Student: The target is a MerR family regulatory protein from Candidatus Kryptonia, with this sequence: MIYYIKDLALRLGVSRVTIINWEKRGFLKKPKRDKNNRRIYTDDDIREILSLVRETDYFKNLKKYRRNKKSNQTG

The starting binder is this nanobody, numbered sequentially along its chain: QVQLQESGGGLVQAGGSLRLSCVASGRTDGLDYMVWFRQAPGKERKFVAAINRGIIMYAESVKGRFTISRDNAKNTVHLQMNSLKPEDTAVYYCHSYDDYDYEKYWGKGTQVTVSS

This is the structural model for those sequences.
């Protein structure tokens, strides 16, 4: 089964931009692209990335920091 | 083509240490992403540690106990495992991703058994 970045974003609960930034920073591997230059993910890719994100507090801390920053702006 | 070969597994008492090695051979110049996963019986493979162009990440369950390192001259990645616990018992797999052809490579795995 072939998935796109929208599918990964949905499963992770983050934006596509967040995934792209993780890739650019080297936290995620660069995925294969189709003929239209869209990122594609296999079932194995999805499982590997989910495990990495779920097991690593770095990604959880990034989400927590972003929530706190948004909350502070209202205060 | 890339081949990955793990070594260093074995039986160890809780609190002990093991050092795993993963040697990459073949066309290795695109292998910036080197990862350790582990799989306990009846469970899915879980992320343990990664090194990608100098960025190092650990699963929280191993942080402070395990250290990943790379020897680029030997195309080798190490996983130093200290303060081992029975829950660390698993088959440990070396995994890499080739930036040239987007192929994924897995080693055959090495068994780590931690007895209480």
């Amino acid at each position: 089964m072939i998935y796109y970045i929208k599918d990964l974003a949905l499963r992770l609960g983050v934006s596509r931009v967040t995934i792209i930034n993780w890739e650019k920073r080297g936290f995620l591997k660069k995925p294969k692209r189709d003929k239209n230059n869209r990122r594609i993910y296999t079932d194995d890719d999805i499982r590997e990335i989910l495990s990495l994100v779920r097991e690593t507090d770095y990604f959880k801390n990034l989400k927590k920091y972003r929530r706190n920053k948004k909350s502070n702006q209202t205060g | 083509q890339v081949q990955l070969q793990e070594s260093g597994g074995g039986l160890v008492q809780a609190g002990g240490s093991l050092r795993l090695s993963c040697v990459a051979s073949g066309r290795t110049d695109g292998l910036d992403y080197m990862v350790w996963f582990r799989q306990a019986p009846g469970k899915e493979r879980k992320f343990v540690a990664a090194i990608n162009r100098g960025i190092i990440m650990y699963a929280e369950s191993v942080k402070g106990r395990f250290t990943i390192s790379r020897d680029n001259a030997k195309n080798t990645v190490h996983l130093q495992m200290n303060s081992l616990k029975p829950e660390d018992t698993a088959v440990y797999y070396c995994h890499s991703y080739d930036d040239y052809d987007y192929e994924k490579y897995w080693g055959k795995g090495t068994q780590v058994t931690v007895s209480s």

Tutor: All the structures and effects here are computational predictions, judged at the binding interface, rather than measurements.

Student: What does tryptophan in place of the binder's Tyr102 do?

Tutor: It is predicted to be neutral. Tyr102, in CDR3, rests against the target's loop residues Pro31 and Lys32, and tryptophan does the same. The larger ring finds no new partner, and the starting design remains the incumbent, our best so far.

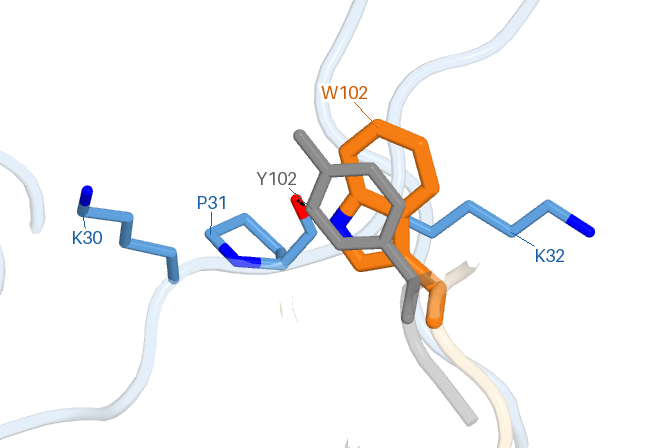
Tryptophan (orange) in place of Tyr102 (gray), with the target's Lys30, Pro31 and Lys32 in blue. These views use one predicted model apiece and draw its polar contacts as dashes; a bond that most other predictions lack is treated as absent in the text.

Student: And threonine in place of Ala59?

Tutor: Predicted affinity decreases. This CDR2 alanine lies against Glu55 in a target helix. A branched side chain may crowd that spot, but the variant cannot be placed reliably on the target, so this is only an inference.

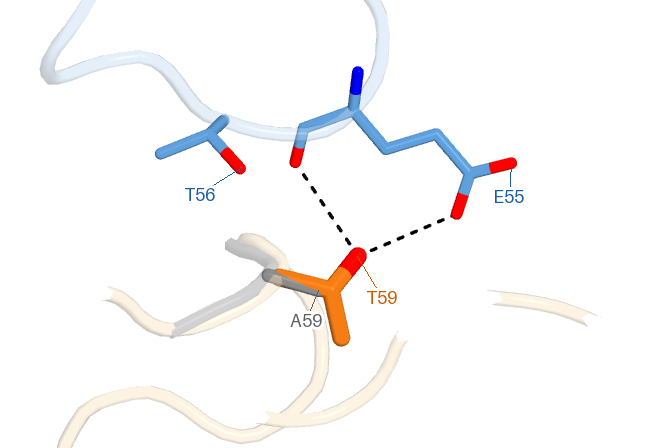
Threonine in place of Ala59, with the target's Glu55 and Thr56.

Student: What about glutamate in place of Tyr33?

Tutor: The calculation disfavors it. Tyr33, in CDR1, leans on the target's Lys29. One might expect glutamate to pair with that lysine, yet no dependable binding arrangement emerges. Perhaps a ring lying along the lysine's hydrocarbon stem matters more than an opposite charge.

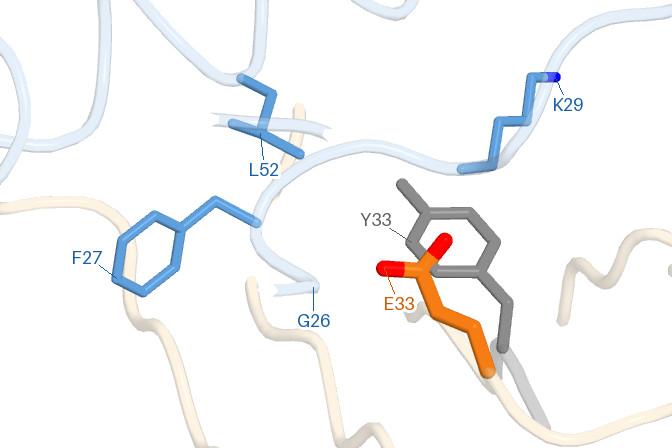
Glutamate in place of Tyr33, overlaid on the incumbent's pose, with the target's Gly26, Phe27, Lys29 and Leu52.

Student: How does asparagine in place of His95 fare?

Tutor: Predicted affinity is about the same, so the incumbent stays. His95, in CDR3, touches and hydrogen-bonds to the target's Glu48, whereas asparagine makes no lasting contact. Elsewhere, binder Tyr33 gains target Leu28, binder Tyr102 loses target Pro31, and binder Arg53 no longer sits near the like-charged target Lys30. These gains and losses may cancel.

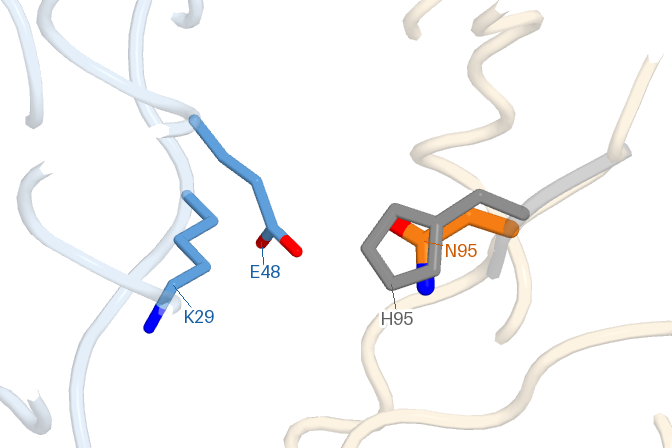
Asparagine in place of His95, with the target's Lys29 and Glu48.

Student: Suppose a variant has asparagine in place of Tyr58, threonine in place of Ala59 and histidine in place of Tyr102.

Tutor: Together they are predicted to be deleterious. In the incumbent, CDR2's Tyr58 only grazes target Glu55 and Thr56, while Ala59 meets Glu55 and Tyr102 covers target Pro31 and Lys32. The variant's own contacts are uncertain. The threonine is already disfavored alone, but the other mutations' effects cannot be separated.

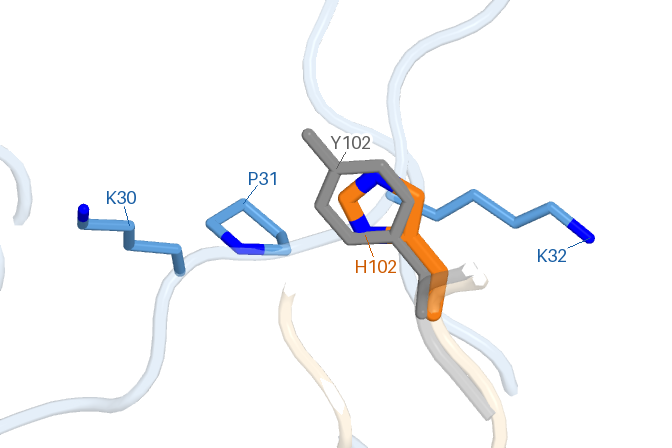
Histidine in place of Tyr102, with the target's Lys30, Pro31 and Lys32.

Student: What happens with valine in place of Tyr102?

Tutor: Predicted affinity decreases, and the model settles on no trustworthy complex. Tyrosine offers the target's Pro31 and Lys32 a broad, flat face, and aromatic rings often stack well on proline. Valine may simply be too short to cover them.

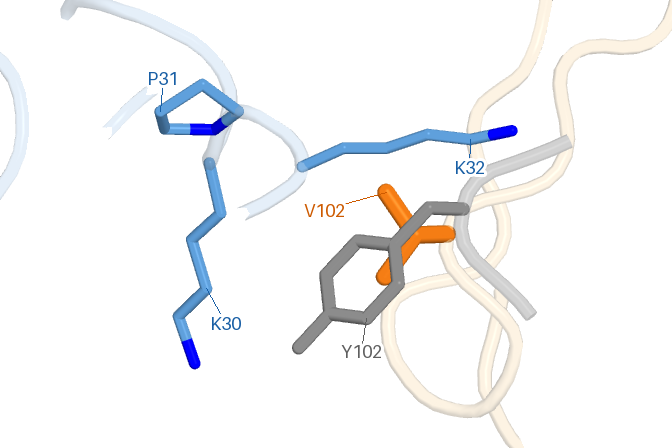
Valine in place of Tyr102, with the target's Lys30, Pro31 and Lys32.

Student: And asparagine in place of Tyr97?

Tutor: Predicted affinity increases, and this variant becomes the incumbent. Tyr97, in CDR3, lies against the target's Lys29 and Lys30 and hydrogen-bonds to the backbone of Lys30 and Lys32. Asparagine concentrates on Lys29, touching it and forming a hydrogen bond. A compact amide may suit that lysine, though with other bonds lost, the contacts do not fully explain the gain.

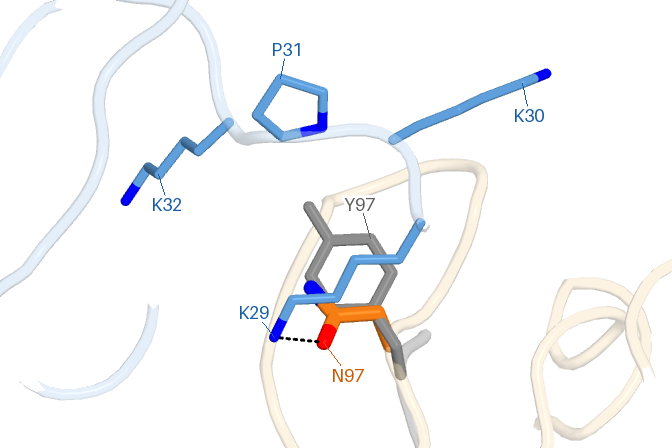
Asparagine in place of Tyr97, with the target's Lys29 through Lys32.

Student: On that background, what does tyrosine in place of Met57 do?

Tutor: It is strongly disfavored by the calculation. Met57, in CDR2, nestles against the target's hydrophobic Phe27 and Leu52. Methionine can bend to fit, whereas a rigid ring with a polar tip may not. That remains an inference, since the variant's placement is unreliable.

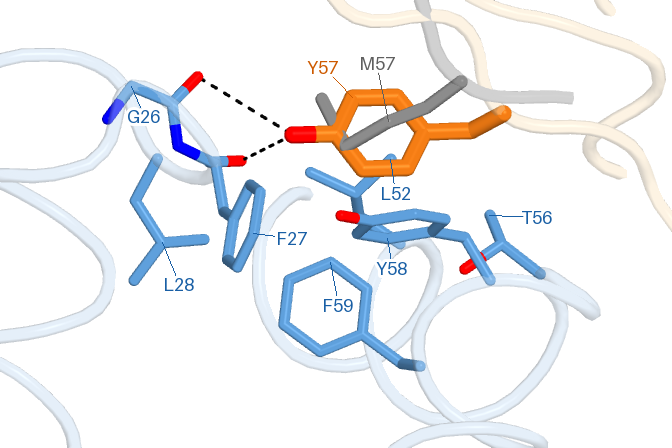
Tyrosine in place of Met57, with target residues including Phe27, Leu52 and Phe59.

Student: How about leucine in place of the binder's Tyr58?

Tutor: The mutation is predicted to be neutral and is not kept. Tyrosine only brushes the target's Glu55, Thr56 and Asp57, and leucine just skims Thr56. Neither side chain appears to contribute much to the interface.

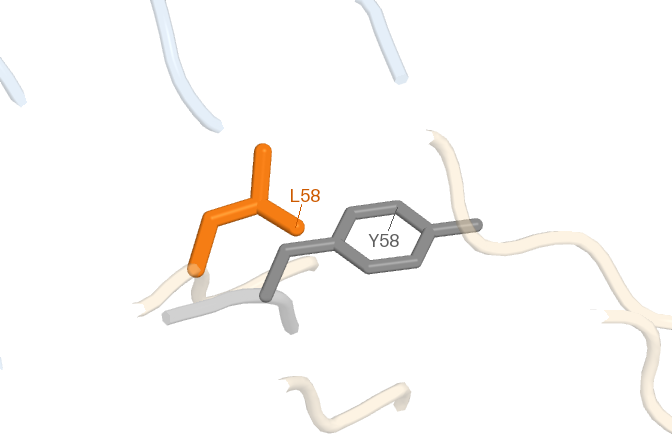
Leucine in place of the binder's Tyr58, with no target residue near enough to draw.

Student: What if tryptophan in place of Tyr33 comes with tyrosine in place of Asn97 and arginine in place of Asp101?

Tutor: The calculation favors the combination, and all three pass into the new incumbent. Where Tyr33 reaches only the target's Lys29, Trp33 spreads across Gly26, Phe27, Leu28 and Lys29. The restored Tyr97 meets target Lys29 and Lys30 and bonds to the latter's backbone. Position 101, in CDR3, has no persistent contact before or after.

Meanwhile, binder Phe47 loses target Glu55, binder His95 loses its hydrogen bond to target Glu48, and binder Arg53 is no longer near target Lys30. Tryptophan's wider coverage is a plausible reason for the gain, but no mutation can take sole credit.

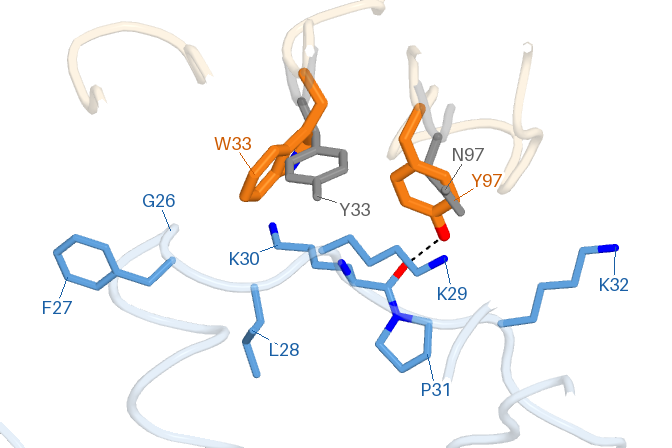
Tryptophan in place of Tyr33 and tyrosine in place of Asn97, with the target's Gly26 through Lys32.

Student: How does tryptophan in place of Tyr102 fare in this setting?

Tutor: Here predicted affinity decreases. Either ring contacts the target's Lys30, Pro31 and Lys32, but with tryptophan the binder's Tyr97 no longer rests against Lys30. The bulkier ring may disturb its neighbor. A mutation that is neutral in one background can carry a cost in another.

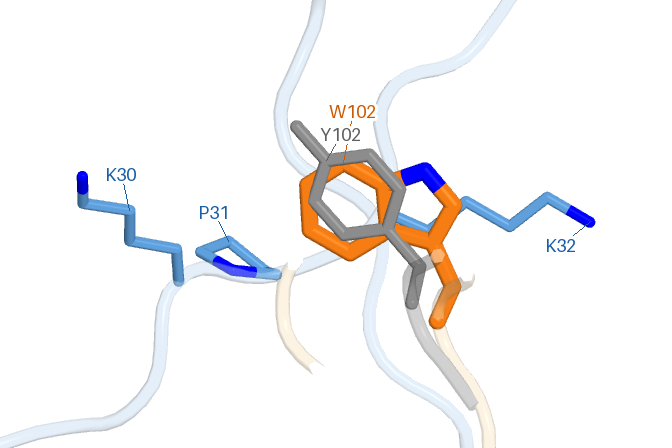
Tryptophan in place of Tyr102, with the target's Lys30, Pro31 and Lys32.

Student: And leucine in place of Trp33?

Tutor: That is predicted to be strongly deleterious. Tryptophan spans the target loop from Gly26 to Lys29, while the leucine variant has no convincing bound structure. Hydrophobicity alone seems insufficient; the loop probably needs a broad, flat partner.

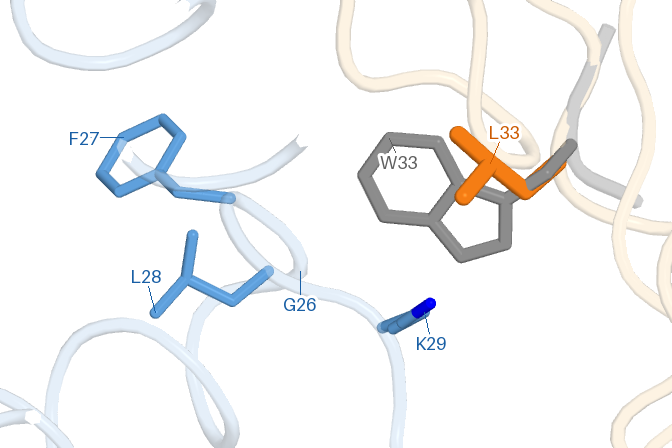
Leucine in place of Trp33, with the target's Gly26, Phe27, Leu28 and Lys29.

Student: What about tyrosine in place of Trp33, asparagine in place of Ile55 and asparagine in place of Asp99?

Tutor: Predicted affinity decreases sharply. Position 33 shrinks back to touching only target Lys29. In CDR2, Ile55's nonpolar contact with target Gly26 and Phe27 gives way to a hydrogen bond with the backbone of Arg25. In CDR3, Asp99 lies against target Lys30 and bonds to its backbone, but uncharged asparagine hardly reaches it.

Binder Met57 also loses target Phe59, although binder Phe47 gains target Glu55 and Thr56. Thinner coverage of the loop probably matters, but the blame cannot be divided.

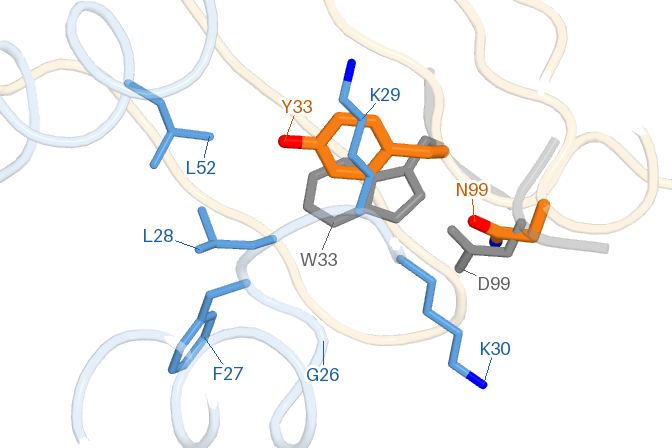
Tyrosine in place of Trp33 and asparagine in place of Asp99, with the target's Gly26 through Lys30 and Leu52.

Student: What does tyrosine in place of Met57 do in the present incumbent?

Tutor: The calculation again strongly disfavors it. Methionine now touches the target's Phe59 as well as Phe27 and Leu52, and with tyrosine the complex is again uncertain. The same result in two backgrounds suggests that this hydrophobic patch accommodates tyrosine poorly.

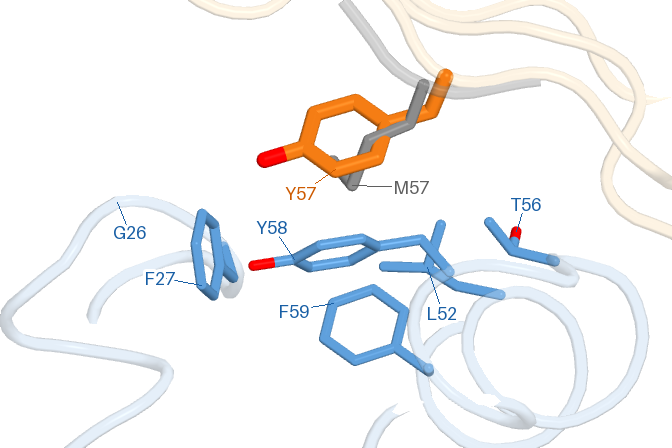
Tyrosine in place of Met57, with target residues including Phe27, Leu52 and Phe59.

Student: And histidine in place of Asn52?

Tutor: It is predicted to be beneficial, making this variant the incumbent. Asn52, in CDR2, hydrogen-bonds to the backbone of the target's Gly26. Histidine keeps that bond and also settles against the glycine, whose lack of a side chain may let a ring approach closely. The binder's Lys104 also gains close contact with target Glu48, which may help.

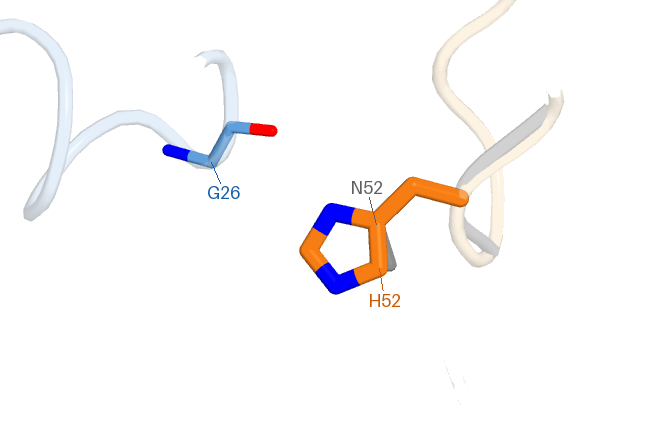
Histidine in place of Asn52, with the target's Gly26.

Student: What happens with glycine in place of Tyr102?

Tutor: Predicted affinity decreases, so tyrosine stays. Its ring covers the target's Lys30, Pro31 and Lys32, while glycine retains only a glancing touch on Lys32. The lost surface is the likely cause, and glycine may also loosen CDR3.

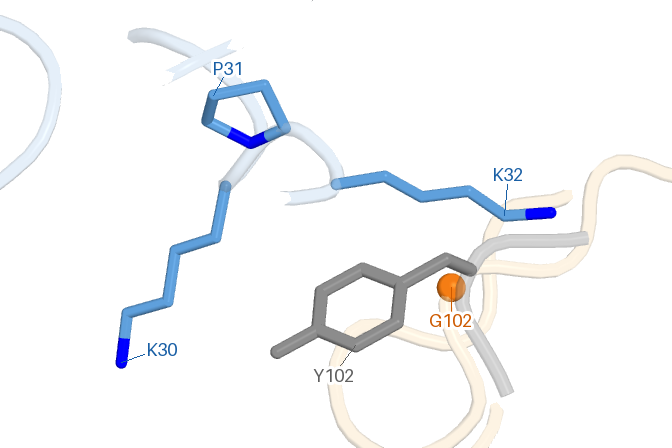
Glycine in place of Tyr102, with the target's Lys30, Pro31 and Lys32.

Student: Which design comes out best overall?

Tutor: The one with tryptophan in place of Tyr33, histidine in place of Asn52 and arginine in place of Asp101. Its predicted affinity is far higher than the starting design's, and its interface is modelled with moderate confidence. Its sequence is: QVQLQESGGGLVQAGGSLRLSCVASGRTDGLDWMVWFRQAPGKERKFVAAIHRGIIMYAESVKGRFTISRDNAKNTVHLQMNSLKPEDTAVYYCHSYDDYRYEKYWGKGTQVTVSS

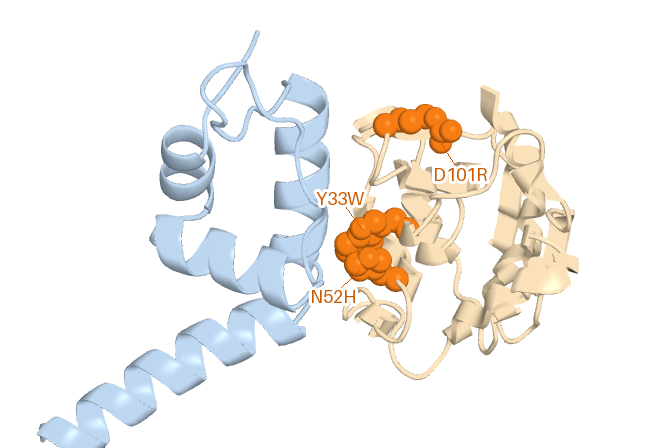
The whole final complex, with the target pale blue, the binder pale orange and side chains that differ from the start as orange spheres.

Student: So what does this target want from a binder?

Tutor: The predictions favor broad coverage of the target loop from Gly26 to Lys32. On the binder, that means tryptophan at 33, a hydrogen-bonding ring at 52 and tyrosine at 102. Nonpolar Ile55 and acidic Asp99 also line the loop, though their individual contributions are unresolved, as is that of Arg101. At 97, asparagine is favored alongside Tyr33 but is untested alongside Trp33.

Toward the target's helices, the predictions favor flexible, hydrophobic methionine at binder position 57 and small alanine at 59. The binder's framework residues Phe37, Phe47, Glu60 and Trp106 also meet these helices, and its Lys104 forms salt bridges with target Asp45 and Glu48, although no variant tests those positions.

The binder changes to avoid, by these calculations, are tyrosine at 57, leucine or glutamate at 33, threonine at 59 and small side chains at 102, where tryptophan is at best neutral.